Reading the Interface of a Minibinder for a Nocardiopsis UTRA Domain

The surface this binder covers is made up of exposed strands and neighbouring loops on a UTRA domain-containing protein from Nocardiopsis. The effects described here, structures and outcomes alike, come from computation and have not been verified by measurement.

Target sequence: MIERTARNRLTARDQRGFYADLEDAGVSPDVDTKIRKSELSGPITERLGVPHGTEIVVRSRRMSGDGRLLQTAVTYLHPDVVAQVPQLGELNTGPGGMYARMEEAGHKLSQQDHVSAKVPDPDQQETFGISGDVALVVIERVTRGDNDKVLEVTHIAAPSDRQVFTYDV

Starting binder, 72 residues: SKYVFNAKKFLATLLEGQAILRDGKKKGLSIDELRKIFKERFPDENPTVNENDDGTITVTFNTKYGQAEVTV

A model of the two together, with the target as the first chain:
Amino acid sequence: MIERTARNRLTARDQRGFYADLEDAGVSPDVDTKIRKSELSGPITERLGVPHGTEIVVRSRRMSGDGRLLQTAVTYLHPDVVAQVPQLGELNTGPGGMYARMEEAGHKLSQQDHVSAKVPDPDQQETFGISGDVALVVIERVTRGDNDKVLEVTHIAAPSDRQVFTYDV
Amino acid sequence: SKYVFNAKKFLATLLEGQAILRDGKKKGLSIDELRKIFKERFPDENPTVNENDDGTITVTFNTKYGQAEVTV
């Protein structure tokens, strides 16, 4: 059972939240990243504050430990931040990852997680190799810069049978 | 203090909510009828029931221990 800590998840400094949690647990991390550009509409465009049909860079990550899929993460990047920092649209975002690139560009980042539990749908059951009696932890992370401008939204799905998410309160 | 988000704690409620939604859709119940059923069955979980644009229905349970939701 892997502990996913709020400190490691929400630090933007070195993009090692997933890697740090797995390293602490003695589990070997692996991340497969795919990037696409899509014209999007609906709730995600509202979250980002962009018009319907805006082309969005989407980073999709499959994140594994010891060969077992632990979570998926889908990141929707505001077009202004990608225009400012084109490396955010590349497979290799460099040391510290995408949040480090945003900070180097001058953004002061704040992050908020919206955490809930869900029943996995059939596609999620197949993706994670789980049944419908395994609760799925679902997280929407919103990263804001100056003046509360939303710079990215990340959707995370993680089966509860192999990890626990913790917060300092 | 450390708070653990315990997704497993919601599983029975989520599975029952899923079953109620499936049965209600089969019977053609209105959203208001579903809201009454969920409020009566889950008074301590503060349920809300909403129809999505694609015709699916989401029940959200809001407790002091966290949020859980199911869509059918």

The binder's first strand pairs with the target's last, with Ser1, Tyr3 and Phe5 making backbone hydrogen bonds to the target's Val169, Tyr167 and Phe165. Its fourth strand pairs with target Ala117 through Gln67 and Glu69, and its first helix lies against target Ala117 to Val119 and nearby loops. Below, residues numbered above 100 always belong to the target, and mutations always belong to the binder. Each candidate is made from the parent, the best design so far, and compared with it.

Q: Is K8W with F10T and Q18F an upgrade over the parent for binding?

A: No, it's predicted to be a large downgrade. In the parent's helix, Lys8 rests on target Ser160, Phe10 rests on Ala117, and Gln18 grazes Val119. The candidate has no reliable pose, so its contacts are unknown. Tryptophan may be too bulky beside the loop, or threonine too small and polar to replace a ring.

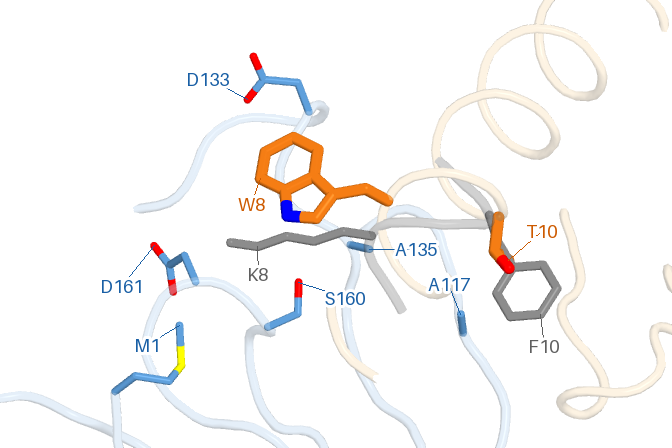
K8W and F10T, laid onto the parent's pose near target Ala117 and Ser160, with old side chains gray, new ones orange and target residues blue. Only one of the repeated predictions is pictured each time, with dashes for its possible hydrogen bonds; some don't hold up in repeat predictions, and the text doesn't count them.

Q: What consequence do K2D and L14I have for binding to the target?

A: Predicted binding becomes much weaker. Binder Lys2 forms a salt bridge with the target's Glu3, so aspartate would put like charges together. Leu14 covers target Ala117, Lys118 and Val119, a fit that isoleucine's earlier branch might spoil. Either could explain why no convincing complex forms.

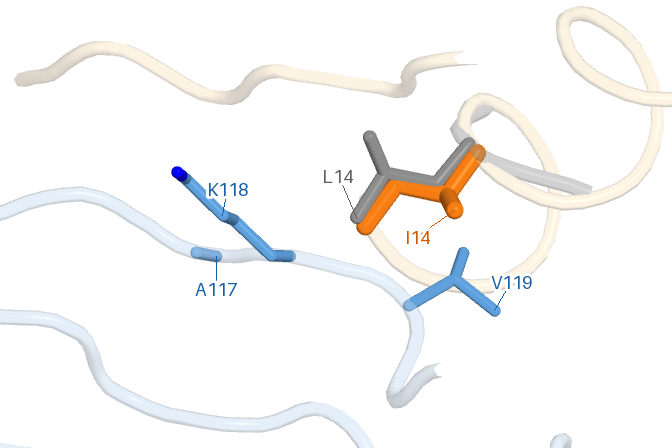
L14I, overlaid on the parent's pose beside target Ala117, Lys118 and Val119.

Q: Should the candidate with Y3F, V4L and L11V be considered a downgrade from the parent?

A: Yes, a large predicted downgrade, with no dependable pose. Binder Tyr3 lies against target Tyr167 and Val169, Val4 against Thr166, and Leu11 against Asp133. Valine generally suits strands and leucine suits helices, so the latter two mutations both run against those preferences, though neither is tested alone.

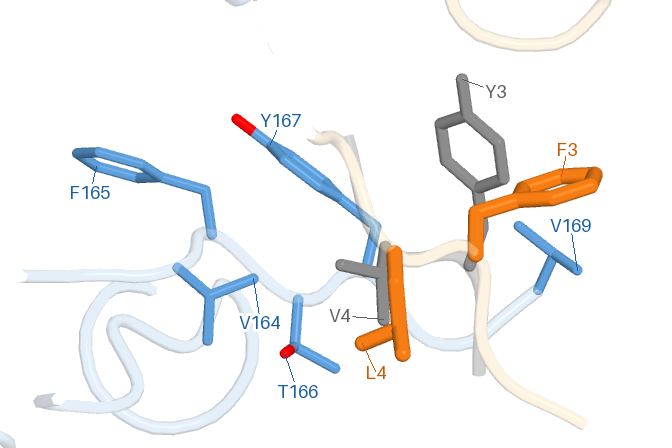
Y3F and V4L beside the target's Val164 to Tyr167 and Val169.

Q: Is Q18H with E69R an upgrade over the parent?

A: No, the prediction is a steep downgrade, and the binder's placement becomes uncertain. Gln18 has little contact to lose, whereas binder Glu69 makes a salt bridge with target Lys118. Arginine would turn that attraction into repulsion, making it the likelier cause.

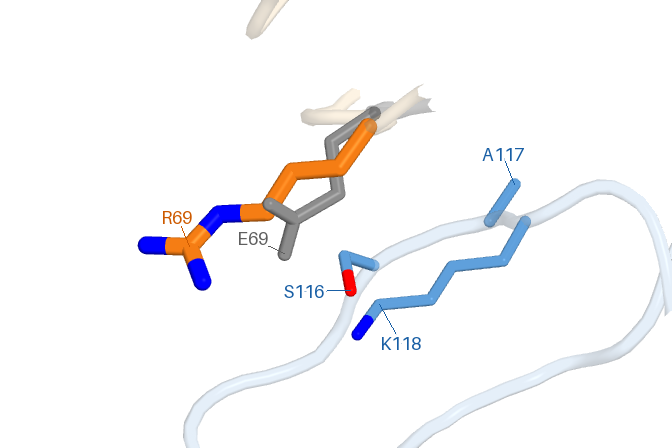
E69R, placed on the parent's pose near target Ser116, Ala117 and Lys118.

Q: What do K8D and A68M do to binding?

A: Binding is expected to become far weaker, with no settled pose. Aspartate at binder position 8 would bring negative charge near target Asp161, next to the Ser160 that lysine touches. Ala68 sits against target Ala117, where the paired strands may leave too little room for methionine.

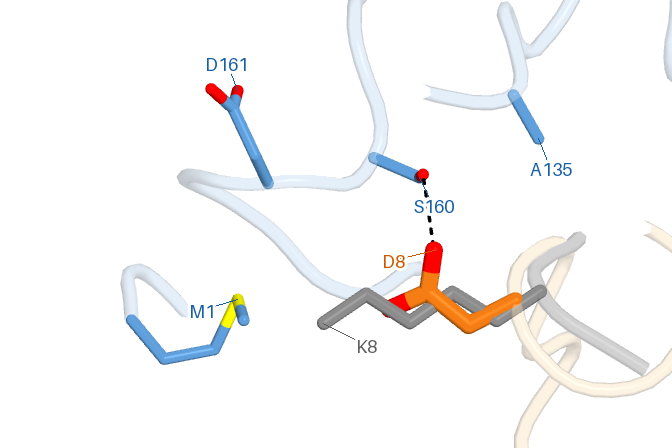
K8D near the target's Ala135, Ser160 and Asp161.

Q: Should L11M with E69M count as a downgrade?

A: Yes, a clear predicted downgrade, though milder than the earlier ones. The pose is again unreliable. Methionine at 69 gives up the salt bridge to target Lys118, perhaps without enough packing in return, while at 11 it replaces the leucine on Asp133 with a more flexible chain.

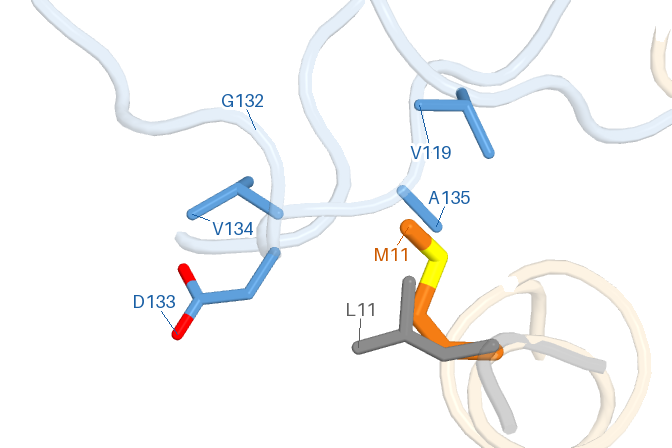
L11M beside target Val119 and Gly132 to Ala135.

Q: Is L11K with L14F an upgrade?

A: No, it's a large downgrade in the prediction. Lysine at binder position 11 might seem a good partner for target Asp133, but no trustworthy pose emerges to show such a pair. Losing leucine's hydrophobic packing could be costly, as could forcing a ring into Leu14's place over target Ala117 to Val119.

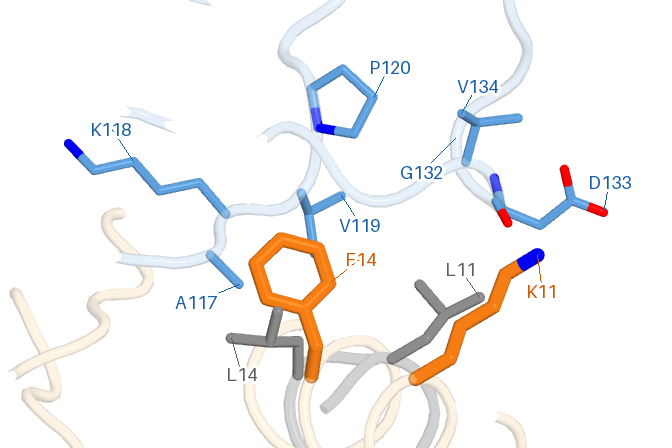
L14F and L11K, superposed on the parent's pose near target Ala117 to Pro120 and Gly132 to Val134.

Q: What consequence do V4I and E69Y have for binding?

A: Essentially none; predicted binding is about unchanged, and the parent stays. Binder Tyr69 loses the salt bridge but spreads over target Ser116, Lys118 and Val138. It keeps the backbone hydrogen bond to Ala117 and adds one to Val119, while binder Gln67 gains a hydrogen bond to Ser116. However, Ile4 only brushes the strand where Val4 sat on Thr166, and Phe10 leaves Ala117. The gains and losses may cancel.

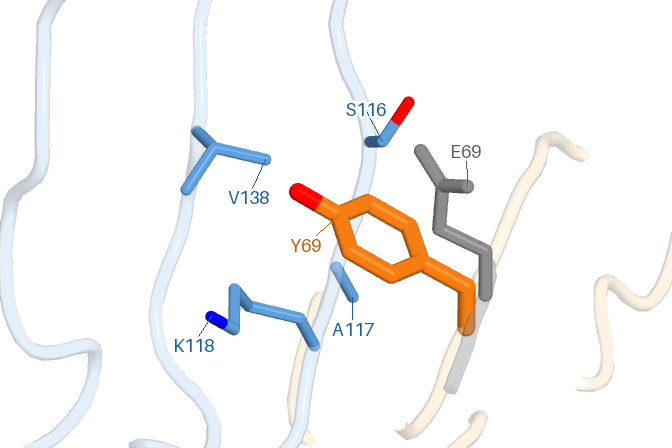
E69Y beside the target's Ser116, Ala117, Lys118 and Val138.

Q: Would K8A with L14Y be a downgrade from the parent?

A: Yes, a severe one by the prediction, with no credible pose. Alanine probably cannot reach target Ser160 as Lys8 does. Tyrosine is another departure from Leu14, following isoleucine and phenylalanine, which suggests that the patch around target Val119 prefers leucine's shape. Each of those changes has come with another mutation, however.

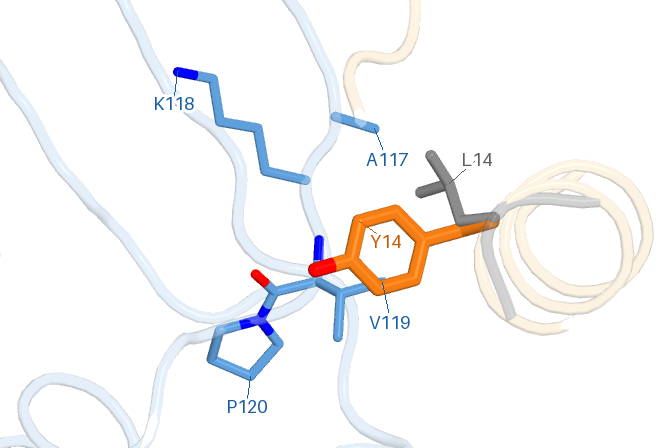
L14Y, laid onto the parent's pose by target Ala117 to Pro120.

Q: Is the combination of K2F, V4K and E69G an upgrade?

A: No, it's computed to be a major downgrade, without a well-defined complex. It removes the salt bridges to the target's Glu3 and Lys118, and replaces the valine on Thr166. Glycine may also loosen the binder strand that pairs with Ala117.

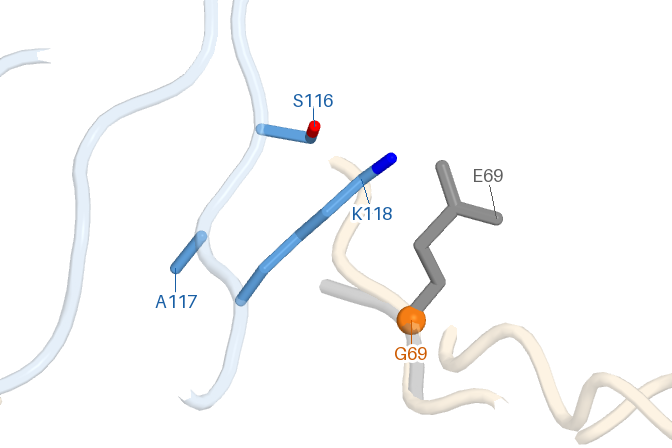
E69G, overlaid on the parent's pose next to target Ser116, Ala117 and Lys118.

Q: How do F10L and E69Y affect binding?

A: Predicted binding becomes stronger, and this candidate becomes the parent. Binder Tyr69 again covers target Ser116, Lys118 and Val138 while keeping the backbone bond to Ala117, and Gln67 again bonds to Ser116. Leu10 only skims Ala117, and Lys8 loses its contact with Ser160. A broad ring thus appears able to replace the salt bridge. Since E69Y with V4I only breaks even, keeping Val4 or introducing Leu10 probably matters too.

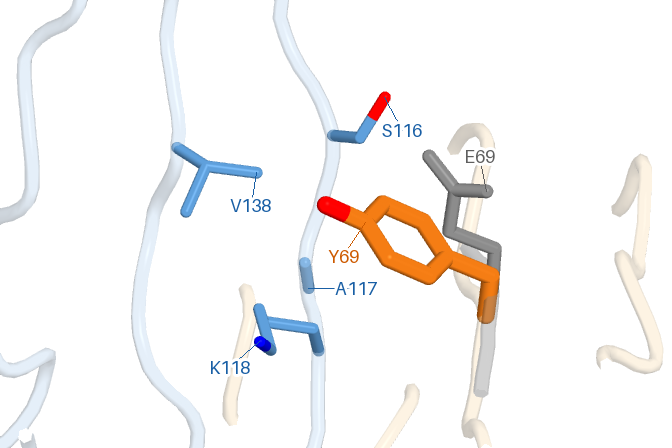
E69Y with target Ser116, Ala117, Lys118 and Val138.

Q: Should F5L with L11M be considered a downgrade from this parent?

A: Yes, a large predicted downgrade, and the pose is no longer dependable. Binder Phe5 spans target Val115, Ser116, Ala117 and Val137, a mostly hydrophobic patch that leucine may underfill. L11M also appears in an earlier downgrade, so it may share the cost.

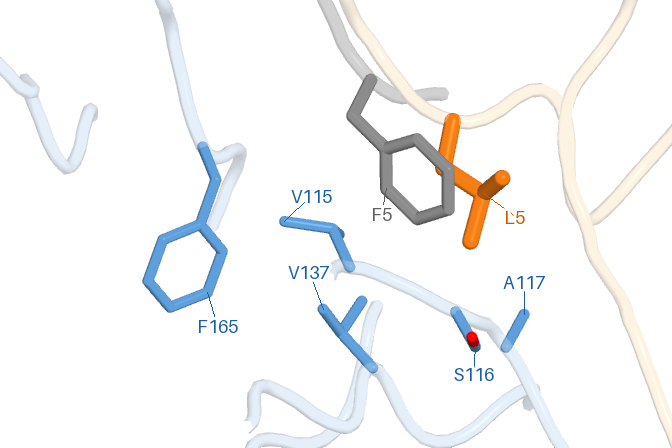
F5L among target Val115, Ser116, Ala117, Val137 and Phe165.

Q: Is Y3F with L15K an upgrade over the parent?

A: Yes, it's a predicted upgrade, and both mutations are carried forward. In the parent, binder Leu15 hardly reaches target Gly132 and Asp133. Lys15 hydrogen-bonds to the backbone of Gly132 and forms a salt bridge with Asp133, suiting this acidic loop, while Leu10 settles onto Ala117. Phe3 keeps tyrosine's contacts with Tyr167 and Val169, so the lysine is the likelier source of the gain. The earlier downgrade involving Y3F now seems more attributable to V4L or L11V.

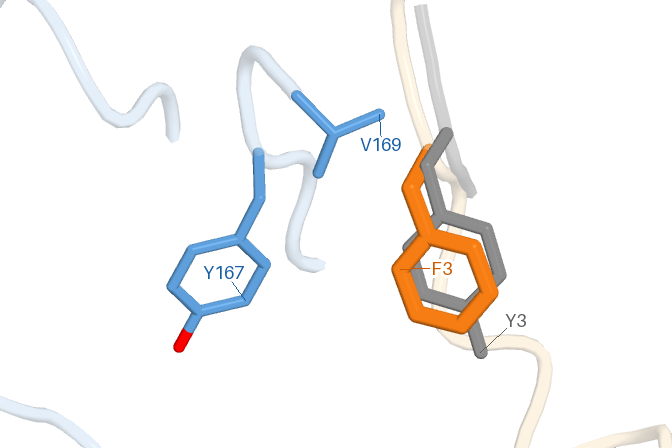
Y3F next to the target's Tyr167 and Val169.

Q: What consequence do K9L, E16K and Y65K have for binding?

A: Binding is predicted to become stronger, giving a new parent. None of these positions, two in the binder's helix and one in a loop, touches the target consistently before or after. Elsewhere, Lys8 regains target Ser160 and Leu11 adds a contact with Ala135. The helix may sit a little differently, but the contacts do not reveal which mutation helps or how.

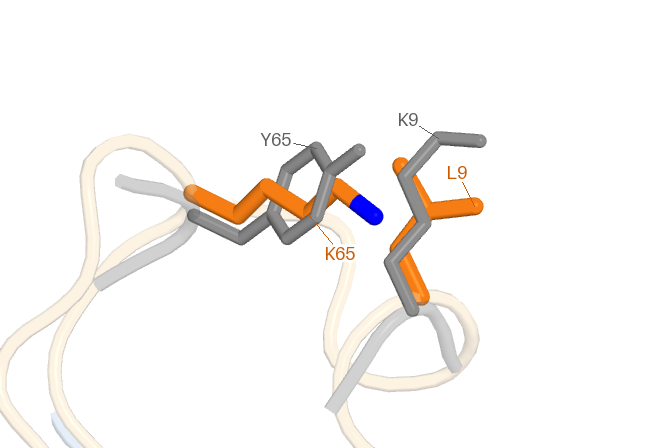
K9L and Y65K, with no target residue near enough to be drawn.

Q: Does the candidate with F3V, A7M and A68V count as a downgrade?

A: Yes, the predicted drop is large, with no reliable placement. Valine offers less surface than binder Phe3 for covering target Val169. Ala7 lies just within reach of Ala117, Ala135, Val137 and Ser160, and Ala68 rests on Ala117, so enlarging either alanine could push the partners apart.

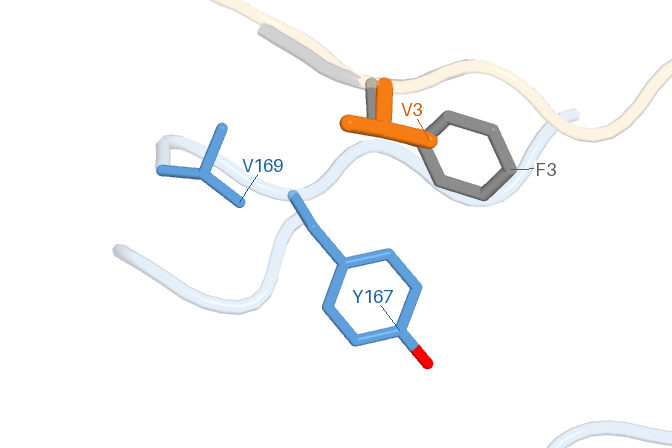
F3V beside target Tyr167 and Val169.

Q: Is K2I with L10V and A68P an upgrade?

A: No, it's a sharp predicted downgrade, and the pose is uncertain. Isoleucine cannot keep Lys2's salt bridge with the target's Glu3, and valine shortens Leu10's reach toward Ala117. Proline lacks a backbone hydrogen-bond donor and may distort the binder strand between Gln67 and Tyr69, both of which bond to Ala117.

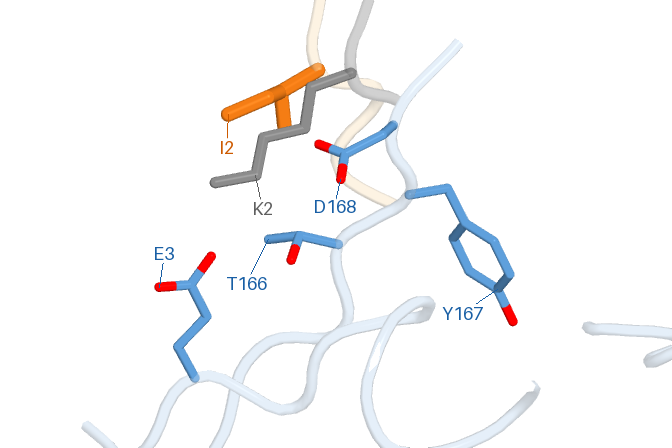
K2I near the target's Glu3, Thr166, Tyr167 and Asp168.

Q: What do F5R and K15H do to binding?

A: Modelled binding becomes much weaker, with no convincing pose. Arginine would put a charge on the hydrophobic patch at target Val115 and Val137 that Phe5 covers. Histidine is shorter than Lys15 and mostly uncharged, so it probably cannot hold the salt bridge with Asp133.

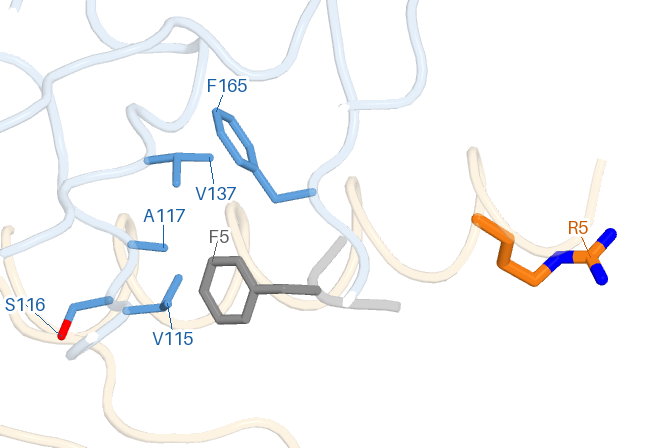
F5R, placed on the parent's pose among target Val115 to Ala117, Val137 and Phe165.

The best design overall carries Y3F, K9L, F10L, L15K, E16K, Y65K and E69Y. It is predicted to bind far better than the starting binder, with a confidently modelled interface.

Final binder: SKFVFNAKLLLATLKKGQAILRDGKKKGLSIDELRKIFKERFPDENPTVNENDDGTITVTFNTKKGQAYVTV

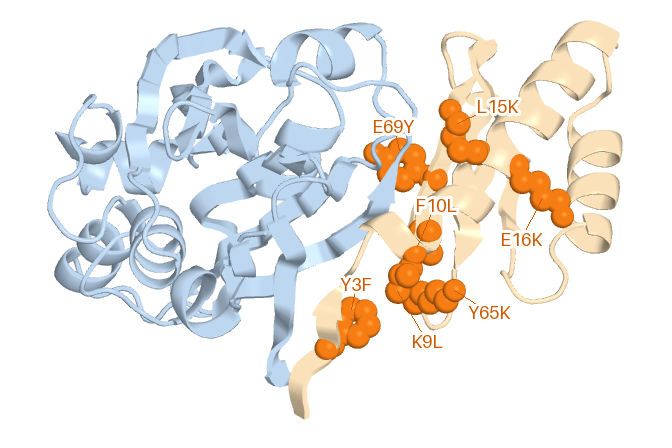
The whole final complex, with the target pale blue, the binder pale orange and side chains that differ from the start as orange spheres.

The predictions favor a binder that pairs its backbone with two target strands, at Phe165 to Val169 and at Ala117. Along the binder's first strand, they favor Lys2 facing the target's Glu3, an aromatic ring at 3 on Val169, Val4 on Thr166, and Phe5 across Val115 to Ala117 and Val137. In the helix, they favor small Ala7, Lys8 by Ser160, leucines at 10, 11 and 14 for packing, and Lys15 reaching Gly132 and Asp133. On the fourth strand, they favor Gln67 bonding to Ser116, small Ala68, and Tyr69 lying across Ser116, Lys118 and Val138.

They disfavor like charges facing the target's Glu3, Lys118 or Asp161, a smaller or charged replacement for binder Phe5, rings at 14, extra bulk at 7 or 68, and proline or glycine in the fourth strand. Because every candidate combines mutations, these preferences for individual positions remain inferences.